Nanobody mutations at the interface with Mycobacterium tuberculosis AhpE

Target, alkyl hydroperoxide reductase E (AhpE): MLNVGATAPDFTLRDQNQQLVTLRGYRGAKNVLLVFFPLAFTGICQGELDQLRDHLPEFENDDSAALAISVGPPPTHKIWATQSGFTFPLLSDFWPHGAVSQAYGVFNEQAGIANRGTFVVDRSGIIRFAEMKQPGEVRDQRLWTDALAALTA

Starting nanobody: EVQLVESGGGLVQPGGSLTLSCAASGFTLSDYINAWYRQAPGKKRELVAFILRNGITIYMDSVKGRFTISRDNAKNSVYLQMNSLRAEDTAVYYCAALEDDDFIPSWGQGTLVTVSS

This is the structural model for those sequences.
């Protein structure tokens, strides 16, 4: 996986509403939390994104954006977001399949989905936080809050 | 006891079609993500297609438009319809059931598909 201090690879992906989101578009404006997750409609992914939803202002505000990324196509992400009340972007790493997850070093080649990789990218496009958990492990979102807070002090 | 049994492999000419079947016993397939993987000689096992518990299908680029994954809950079976077969589709095809939380696969034995003149 990519380490702290690396330049975050740029990407343009469609969110659940078919809108293009480009990482470089946040340069100079916001720090970016990137949350890679295995697959929509699965239990740990649901629980983690429910928690993100319930604390969204900590991650999506004037200083930061939160982007979730998975191999699911945009219509899959749209149904899931609608049913779950997710308003943050669910970006589709569907085609080329897992290409962004591979560029960040979090793609699980055997399963064909992303591991639970998390990155915080600062306004200059540099990775300031990086963590990877296995698909069956739950991430500690207090680390995300801490990493973002460190950039706004 | 939990089993996944693949069938339907064989020799086929380029441009031909095959249907692979995977029957599950000892558990309910629709409680899992069902998938087909393949392993060509000298290559890593790679994903071909998923079918999610809610029926949504996801295909790898190399097979999109040619292969169709489906599930028959009454027969506790998952299928892979393969059309327009090419030499690069030659592989052992594995059926898998993936755990919802950790994505750890349960594998079948595999069925050989050979695409050759």
């Amino acid at each position: 996986m990519l380490n702290v201090g690396a330049t975050a690879p740029d990407f343009t992906l469609r969110d659940q509403n078919q809108q293009l989101v480009t990482l470089r578009g946040y340069r100079g404006a916001k720090n970016v939390l990137l949350v890679f997750f295995p697959l929509a409609f699965t239990g740990i992914c649901q629980g983690e994104l429910d928690q993100l939803r319930d604390h969204l202002p900590e991650f999506e505000n004037d200083d930061s954006a939160a982007l979730a990324i998975s191999v699911g196509p945009p219509p899959t992400h749209k149904i899931w977001a609608t049913q779950s009340g997710f308003t943050f972007p669910l970006l589709s790493d569907f085609w080329p399949h897992g290409a962004v997850s591979q560029a960040y070093g979090v793609f699980n080649e055997q399963a064909g989905i992303a591991n639970r990789g998390t990155f915080v990218v600062d306004r200059s496009g540099i990775i300031r936080f990086a963590e990877m958990k296995q698909p069956g492990e739950v991430r500690d979102q207090r680390l995300w809050t801490d990493a973002l807070a460190a950039l706004t002090a | 006891e939990v089993q996944l049994v693949e069938s339907g492999g064989g020799l086929v000419q380029p441009g031909g079609s095959l249907t692979l079947s995977c029957a599950a016993s000892g558990f309910t397939l629709s409680d899992y993500i069902n998938a087909w993987y393949r392993q060509a000689p000298g290559k890593k096992r790679e994903l071909v297609a998923f079918i999610l518990r809610n029926g949504i299908t996801i295909y790898m680029d190399s097979v999109k438009g040619r292969f169709t994954i489906s599930r028959d809950n009454a027969k506790n079976s998952v299928y892979l319809q393969m059309n327009s077969l090419r030499a690069e589709d030659t592989a052992v095809y594995y059926c898998a059931a993936l755990e919802d939380d950790d994505f750890i696969p349960s594998w079948g034995q595999g069925t050989l598909v050979t695409v050759s003149s």

The site is made mostly of target loops. With each chain numbered sequentially, the binder's CDR2 rests on target L39, F41, P73 and I113, while CDR3 meets target P38, L39 and T42 to I44. The framework reaches target W95, H97 and A111.

All structures and effects here come from comparing computed models, and none is measured. Mutations are always in the binder, and each mutant is made from and compared with the baseline, the best design so far.

Mutant 1. N to V at position 54 and I to L at position 58, both in CDR2. N54 grazes target F41, and I58 rests on target P73. Here the pair keeps predicted binding about steady, and the baseline stays. V54 sits against target F41, and L58 and binder K64 both reach target F94, but the added contact brings no clear benefit.

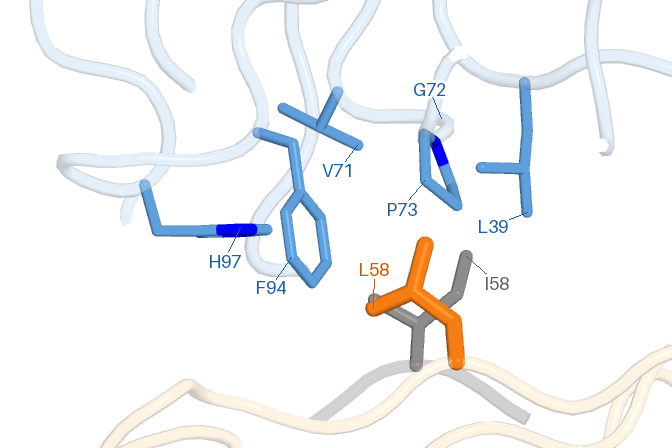
I to L at position 58 near target P73, F94 and H97, with the old side chain gray, the new one orange and target residues blue. Only one of the repeated predictions is pictured each time, with dashes for its possible hydrogen bonds; the text goes by what most predictions agree on, which may be fewer bonds.

Mutant 2. L to P at position 52, N to V at position 54 and I to L at position 58. The old CDR2 residues touch target L39, F41 (faintly) and P73, respectively. This variant shows better predicted binding and becomes the baseline. P52 stays on target L39, V54 meets target F41, and L58 moves to target F94 and H97. Only the proline separates this from mutant 1, so it makes the difference in this combination, perhaps by stiffening the loop in a suitable shape.

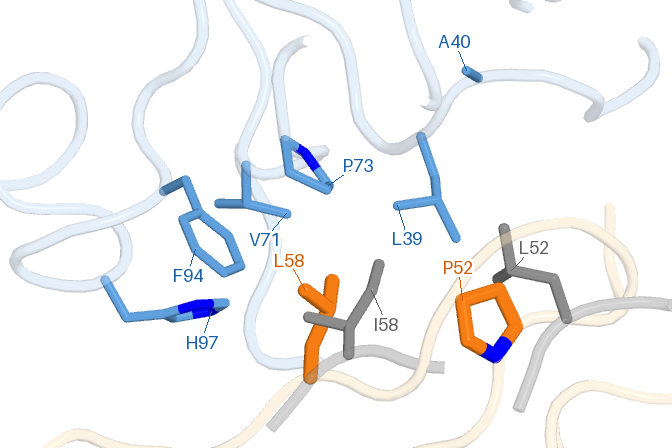
I to L at position 58 and L to P at position 52, near target L39, F94 and H97.

Mutant 3. T to P at position 57 in CDR2 and I to T at position 104 in CDR3. Neither old residue touches the target consistently. The pair raises this binder's predicted affinity, and both mutations carry forward. The new residues also lack lasting contact, and binder D101 loses a hydrogen bond to the target G43 backbone. The contacts do not explain the gain, and neither mutation can be credited alone.

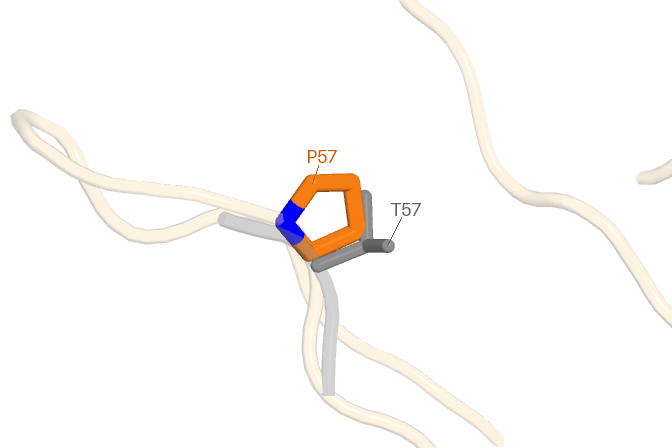
T to P at position 57, with no target residue close enough to draw.

Mutant 4. R to I at position 53 in CDR2 and P to F at position 105 in CDR3. R53 hydrogen bonds to the target F41 backbone, and P105 brushes target Q110. Our calculations indicate that the pair disfavors complex formation, so it is dropped. The binder docks differently, with F105 on target A111 and I53 making no regular contact. Isoleucine's side chain cannot hydrogen bond, which may contribute, though either mutation could be responsible.

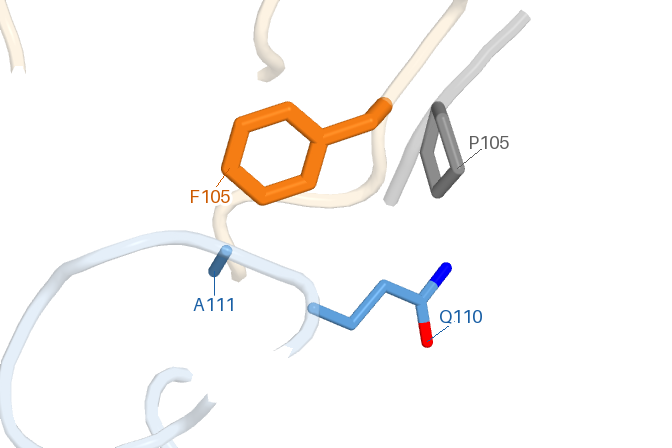
P to F at position 105, near target Q110 and A111.

Mutant 5. Y to N at position 59 in CDR2, where the tyrosine only skims target H97. This reads as a loss for predicted binding, and Y59 stays. N59 has no persistent contact. Binder P52 leaves target L39 and binder D61 leaves target P96 and H97, although contacts form elsewhere. The aromatic ring may therefore help position its neighbors.

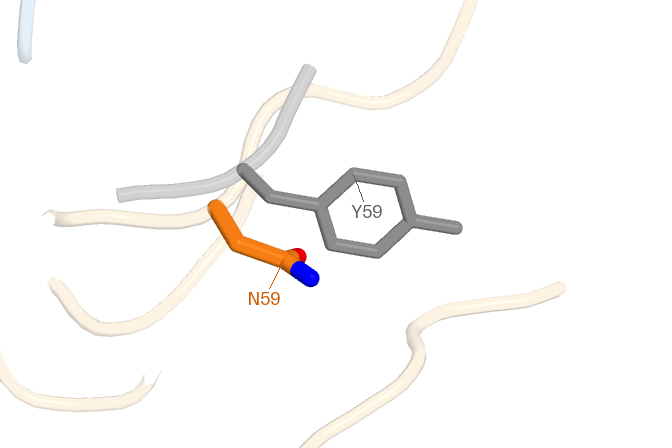
Y to N at position 59, with no target residue within drawing range.

Mutant 6. V to S at position 54, where valine lies against target F41. Here the mutation lowers predicted binding and is not kept. Serine still touches target F41, but binder R53 loses its hydrogen bond to that residue's backbone. A small polar side chain is probably a poorer partner for the phenyl ring.

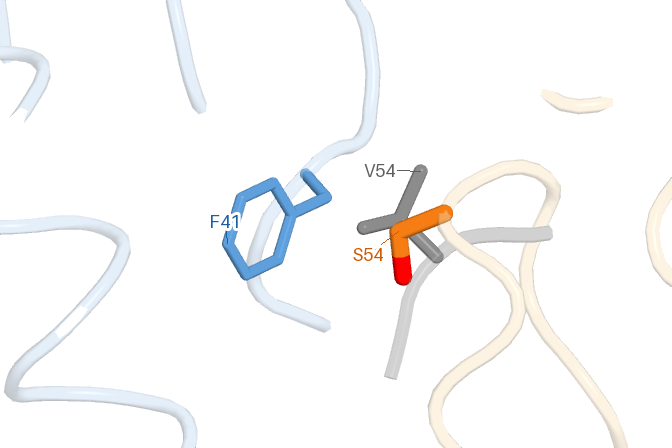
V to S at position 54, beside target F41.

Mutant 7. D to N at position 100 in CDR3, where aspartate rests on target T42. The variant shows essentially unchanged predicted binding, and the baseline stands. Asparagine has a similar shape and keeps the contact while others shift around it, suggesting that the negative charge matters little here.

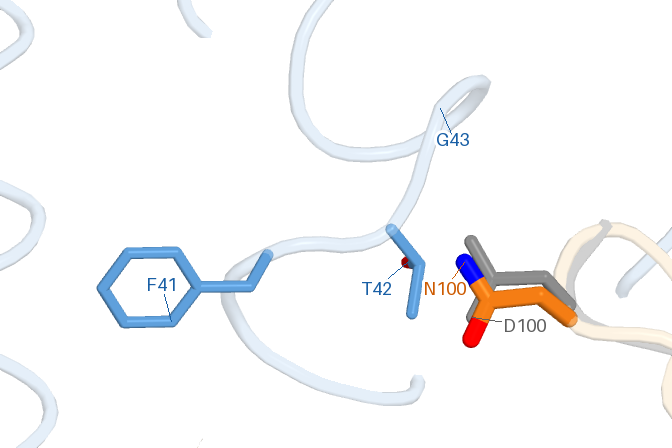
D to N at position 100, near target F41, T42 and G43.

Mutant 8. P to D at position 52, V to M at position 54 and D to M at position 102. P52 and V54 contact target L39 and F41, while D102 in CDR3 grazes target P135 and G136. Together these sharply lower the binder's expected affinity, and none is kept. No reliable docking emerges. Placing a charge against target L39 is a plausible cause, but the three effects cannot be separated.

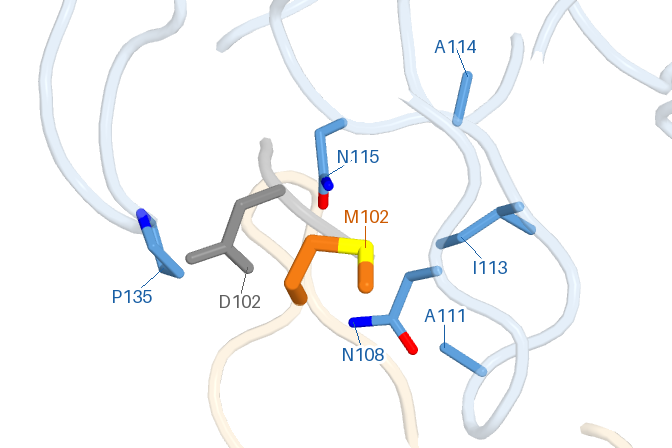
D to M at position 102, with the baseline overlaid on the mutant's pose, near target A111, I113 and P135.

Mutant 9. D to F at position 102, where aspartate only just reaches target P135 and G136. Our calculations indicate that this favors complex formation, and the mutant becomes the baseline. F102 lies against target G136, binder D101 gains hydrogen bonds to the backbone of target G43 and I44, and binder F50 reaches target H97. Glycine leaves its backbone accessible to a flat ring, and that packing may steady CDR3.

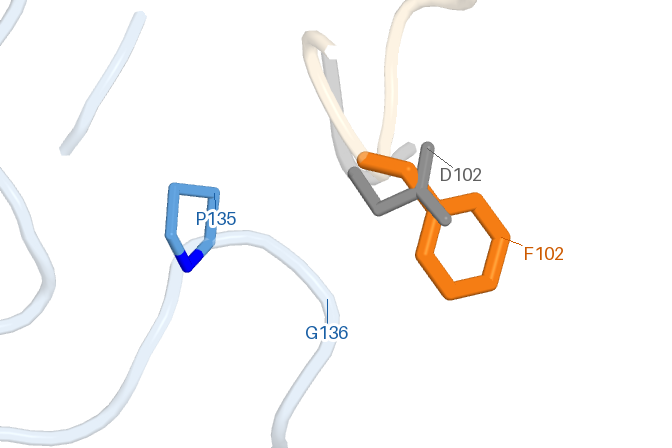
D to F at position 102, near target P135 and G136.

Mutant 10. P to V at position 52, where proline sits on target L39. This amounts to a large loss for predicted binding, and proline stays. The model finds no dependable placement for the binder. Valine is also nonpolar and similar in size, so proline's backbone constraint is probably what counts.

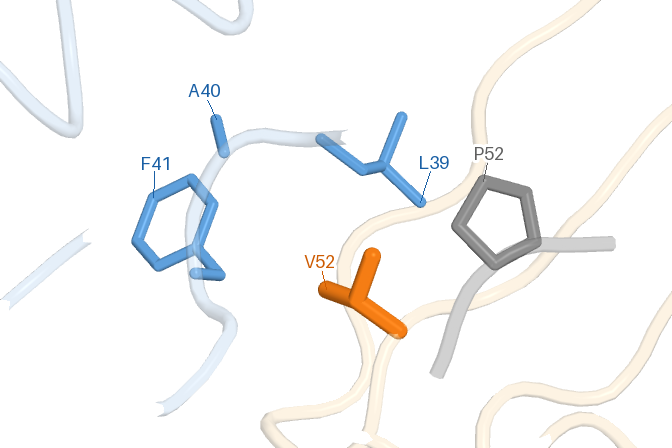
P to V at position 52, near target L39, A40 and F41.

Mutant 11. V to Q at position 54 and L to I at position 58. V54 touches target F41, and L58 touches target F94 and H97. Here the pair lowers modelled binding and is set aside. Q54 remains on target F41, but I58 shifts to target V71, and binder F50 loses target H97. Either glutamine's polarity or isoleucine's different branching could worsen the fit against these aromatic residues.

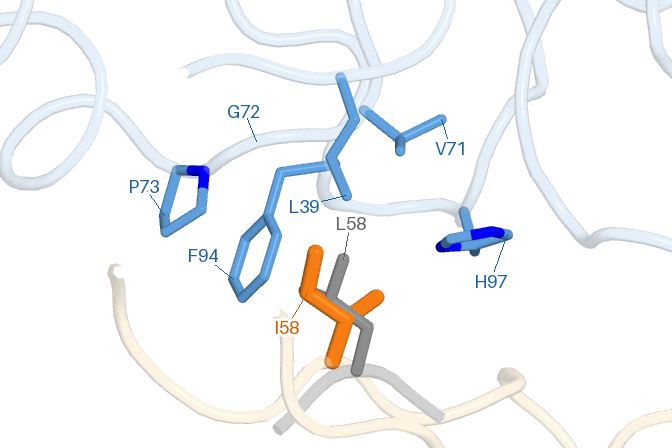
L to I at position 58, near target V71, F94 and H97.

Mutant 12. P to L at position 52 restores the starting residue where proline contacts target L39. The variant shows far poorer predicted binding, leaving the baseline in place. No trustworthy complex is modelled, even though leucine fits in the starting design. The mutations acquired since then may depend on the loop shape that proline sets.

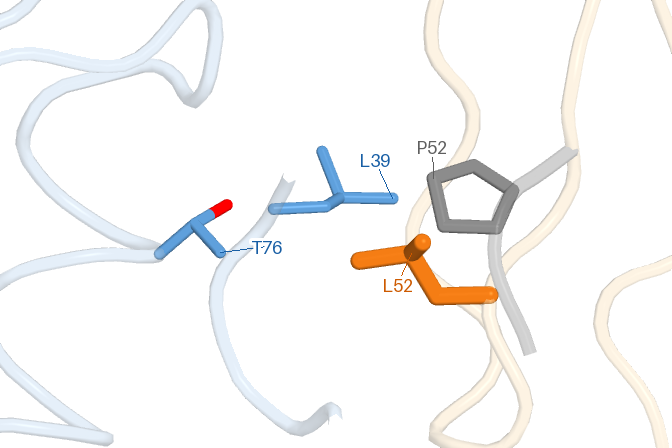
P to L at position 52, near target L39 and T76.

Mutant 13. R to Y at position 53 and F to M at position 103. R53 bonds to the target F41 backbone, and F103 in CDR3 nestles among target P38, L39, A111, I113 and P135. The pair greatly lowers this binder's computed affinity and is discarded. The docking is too uncertain to assign contacts. Losing the hydrogen bond, the ring in that nonpolar patch, or both could explain it.

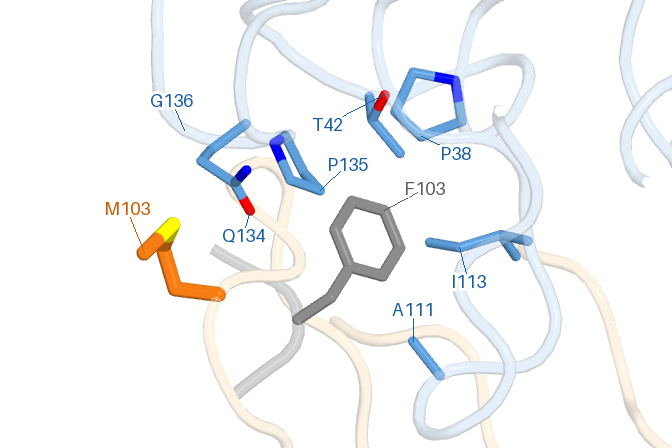
F to M at position 103, near target P38, A111, I113 and P135.

Mutant 14. R to I at position 53, V to N at position 54 and P to R at position 57. R53 and V54 engage target F41, while P57 has no regular contact. Our calculations indicate that the trio strongly disfavors complex formation, so the baseline holds. No convincing arrangement is found. Changing two partners of target F41 while removing a proline may unsettle CDR2, though no single cause is isolated.

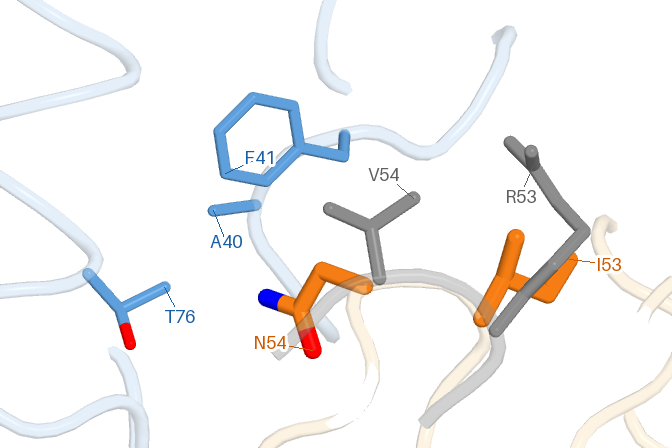
V to N at position 54 and R to I at position 53, near target A40, F41 and T76.

Mutant 15. V to N at position 54 and F to V at position 102. The old residues lie on target F41 and G136, respectively. This counts as a loss for predicted binding, and neither mutation is retained. N54 keeps target F41, V102 merely brushes target P135 and G136, and binder L58 loses target F94. A polar residue at 54 and a shorter one at 102 may both contribute, consistent with mutants 6 and 9.

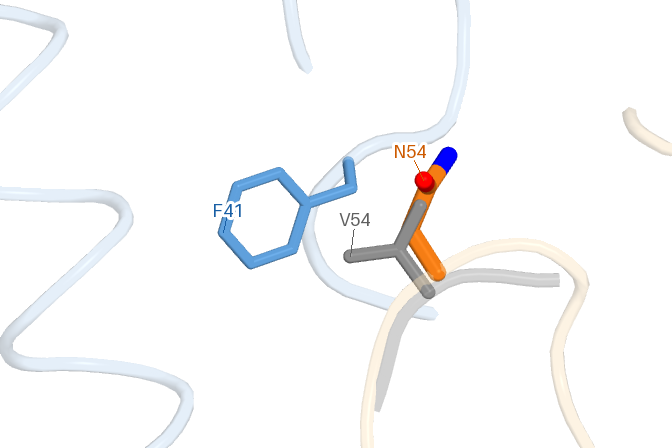
V to N at position 54, beside target F41.

Mutant 16. R to F at position 53, V to Y at position 54 and P to M at position 105. R53 and V54 hold target F41, and P105 lightly touches target Q110. Here the mutations lower predicted binding steeply and are rejected. The binder has no reliable docked position. Two adjacent rings may crowd target F41 while sacrificing arginine's hydrogen bond, but position 105 could also matter.

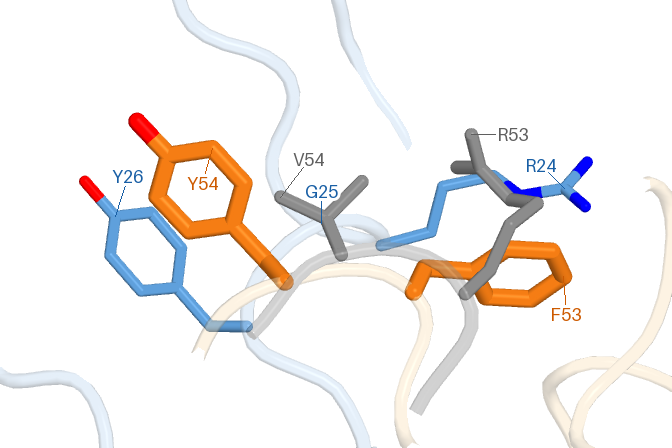
V to Y at position 54 and R to F at position 53, with the baseline overlaid on the mutant's pose, near target R24, G25 and Y26.

The best design overall is mutant 9: EVQLVESGGGLVQPGGSLTLSCAASGFTLSDYINAWYRQAPGKKRELVAFIPRVGIPLYMDSVKGRFTISRDNAKNSVYLQMNSLRAEDTAVYYCAALEDDFFTPSWGQGTLVTVSS

It carries P52, V54, P57, L58, F102 and T104. Its predicted binding is far better than that of the start, with moderate confidence in the modelled interface.

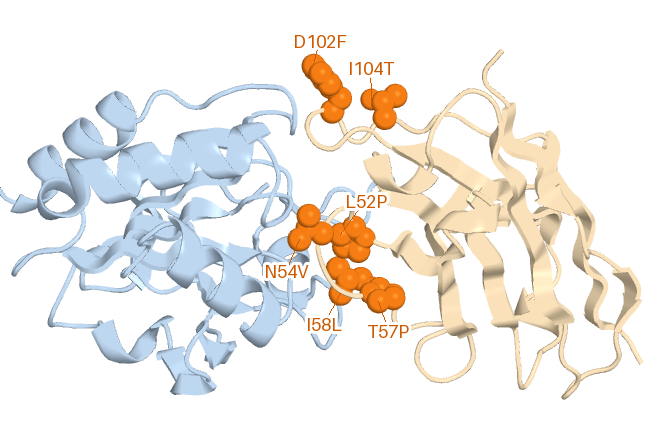
The final complex, with the target pale blue, the binder pale orange and side chains that differ from the start as orange spheres.

The predictions favor a binder that covers this target's nonpolar loops and hydrogen bonds to their exposed backbone. In CDR2, that means proline at 52 and an aromatic at 50 against target L39, arginine at 53 and a compact nonpolar residue at 54 against target F41, and leucine at 58 against target F94 and H97. In CDR3, they favor phenylalanine at 102 on target G136, phenylalanine at 103 in the patch around target P38 and I113, and aspartate at 101 bonding to the backbone of target G43 and I44. Position 100 accepts aspartate or asparagine. Framework Y37 meets target Q110, while binder M60, D61 and K64 cover target W95 to H97.

Support for binder positions 53, 58 and 103 comes from combined mutations, and for 50, 101 and the framework from contacts alone. The predictions argue most directly against replacing binder P52, putting a small polar residue at 54, or assuming that a residue with little contact, such as binder Y59, is free to change.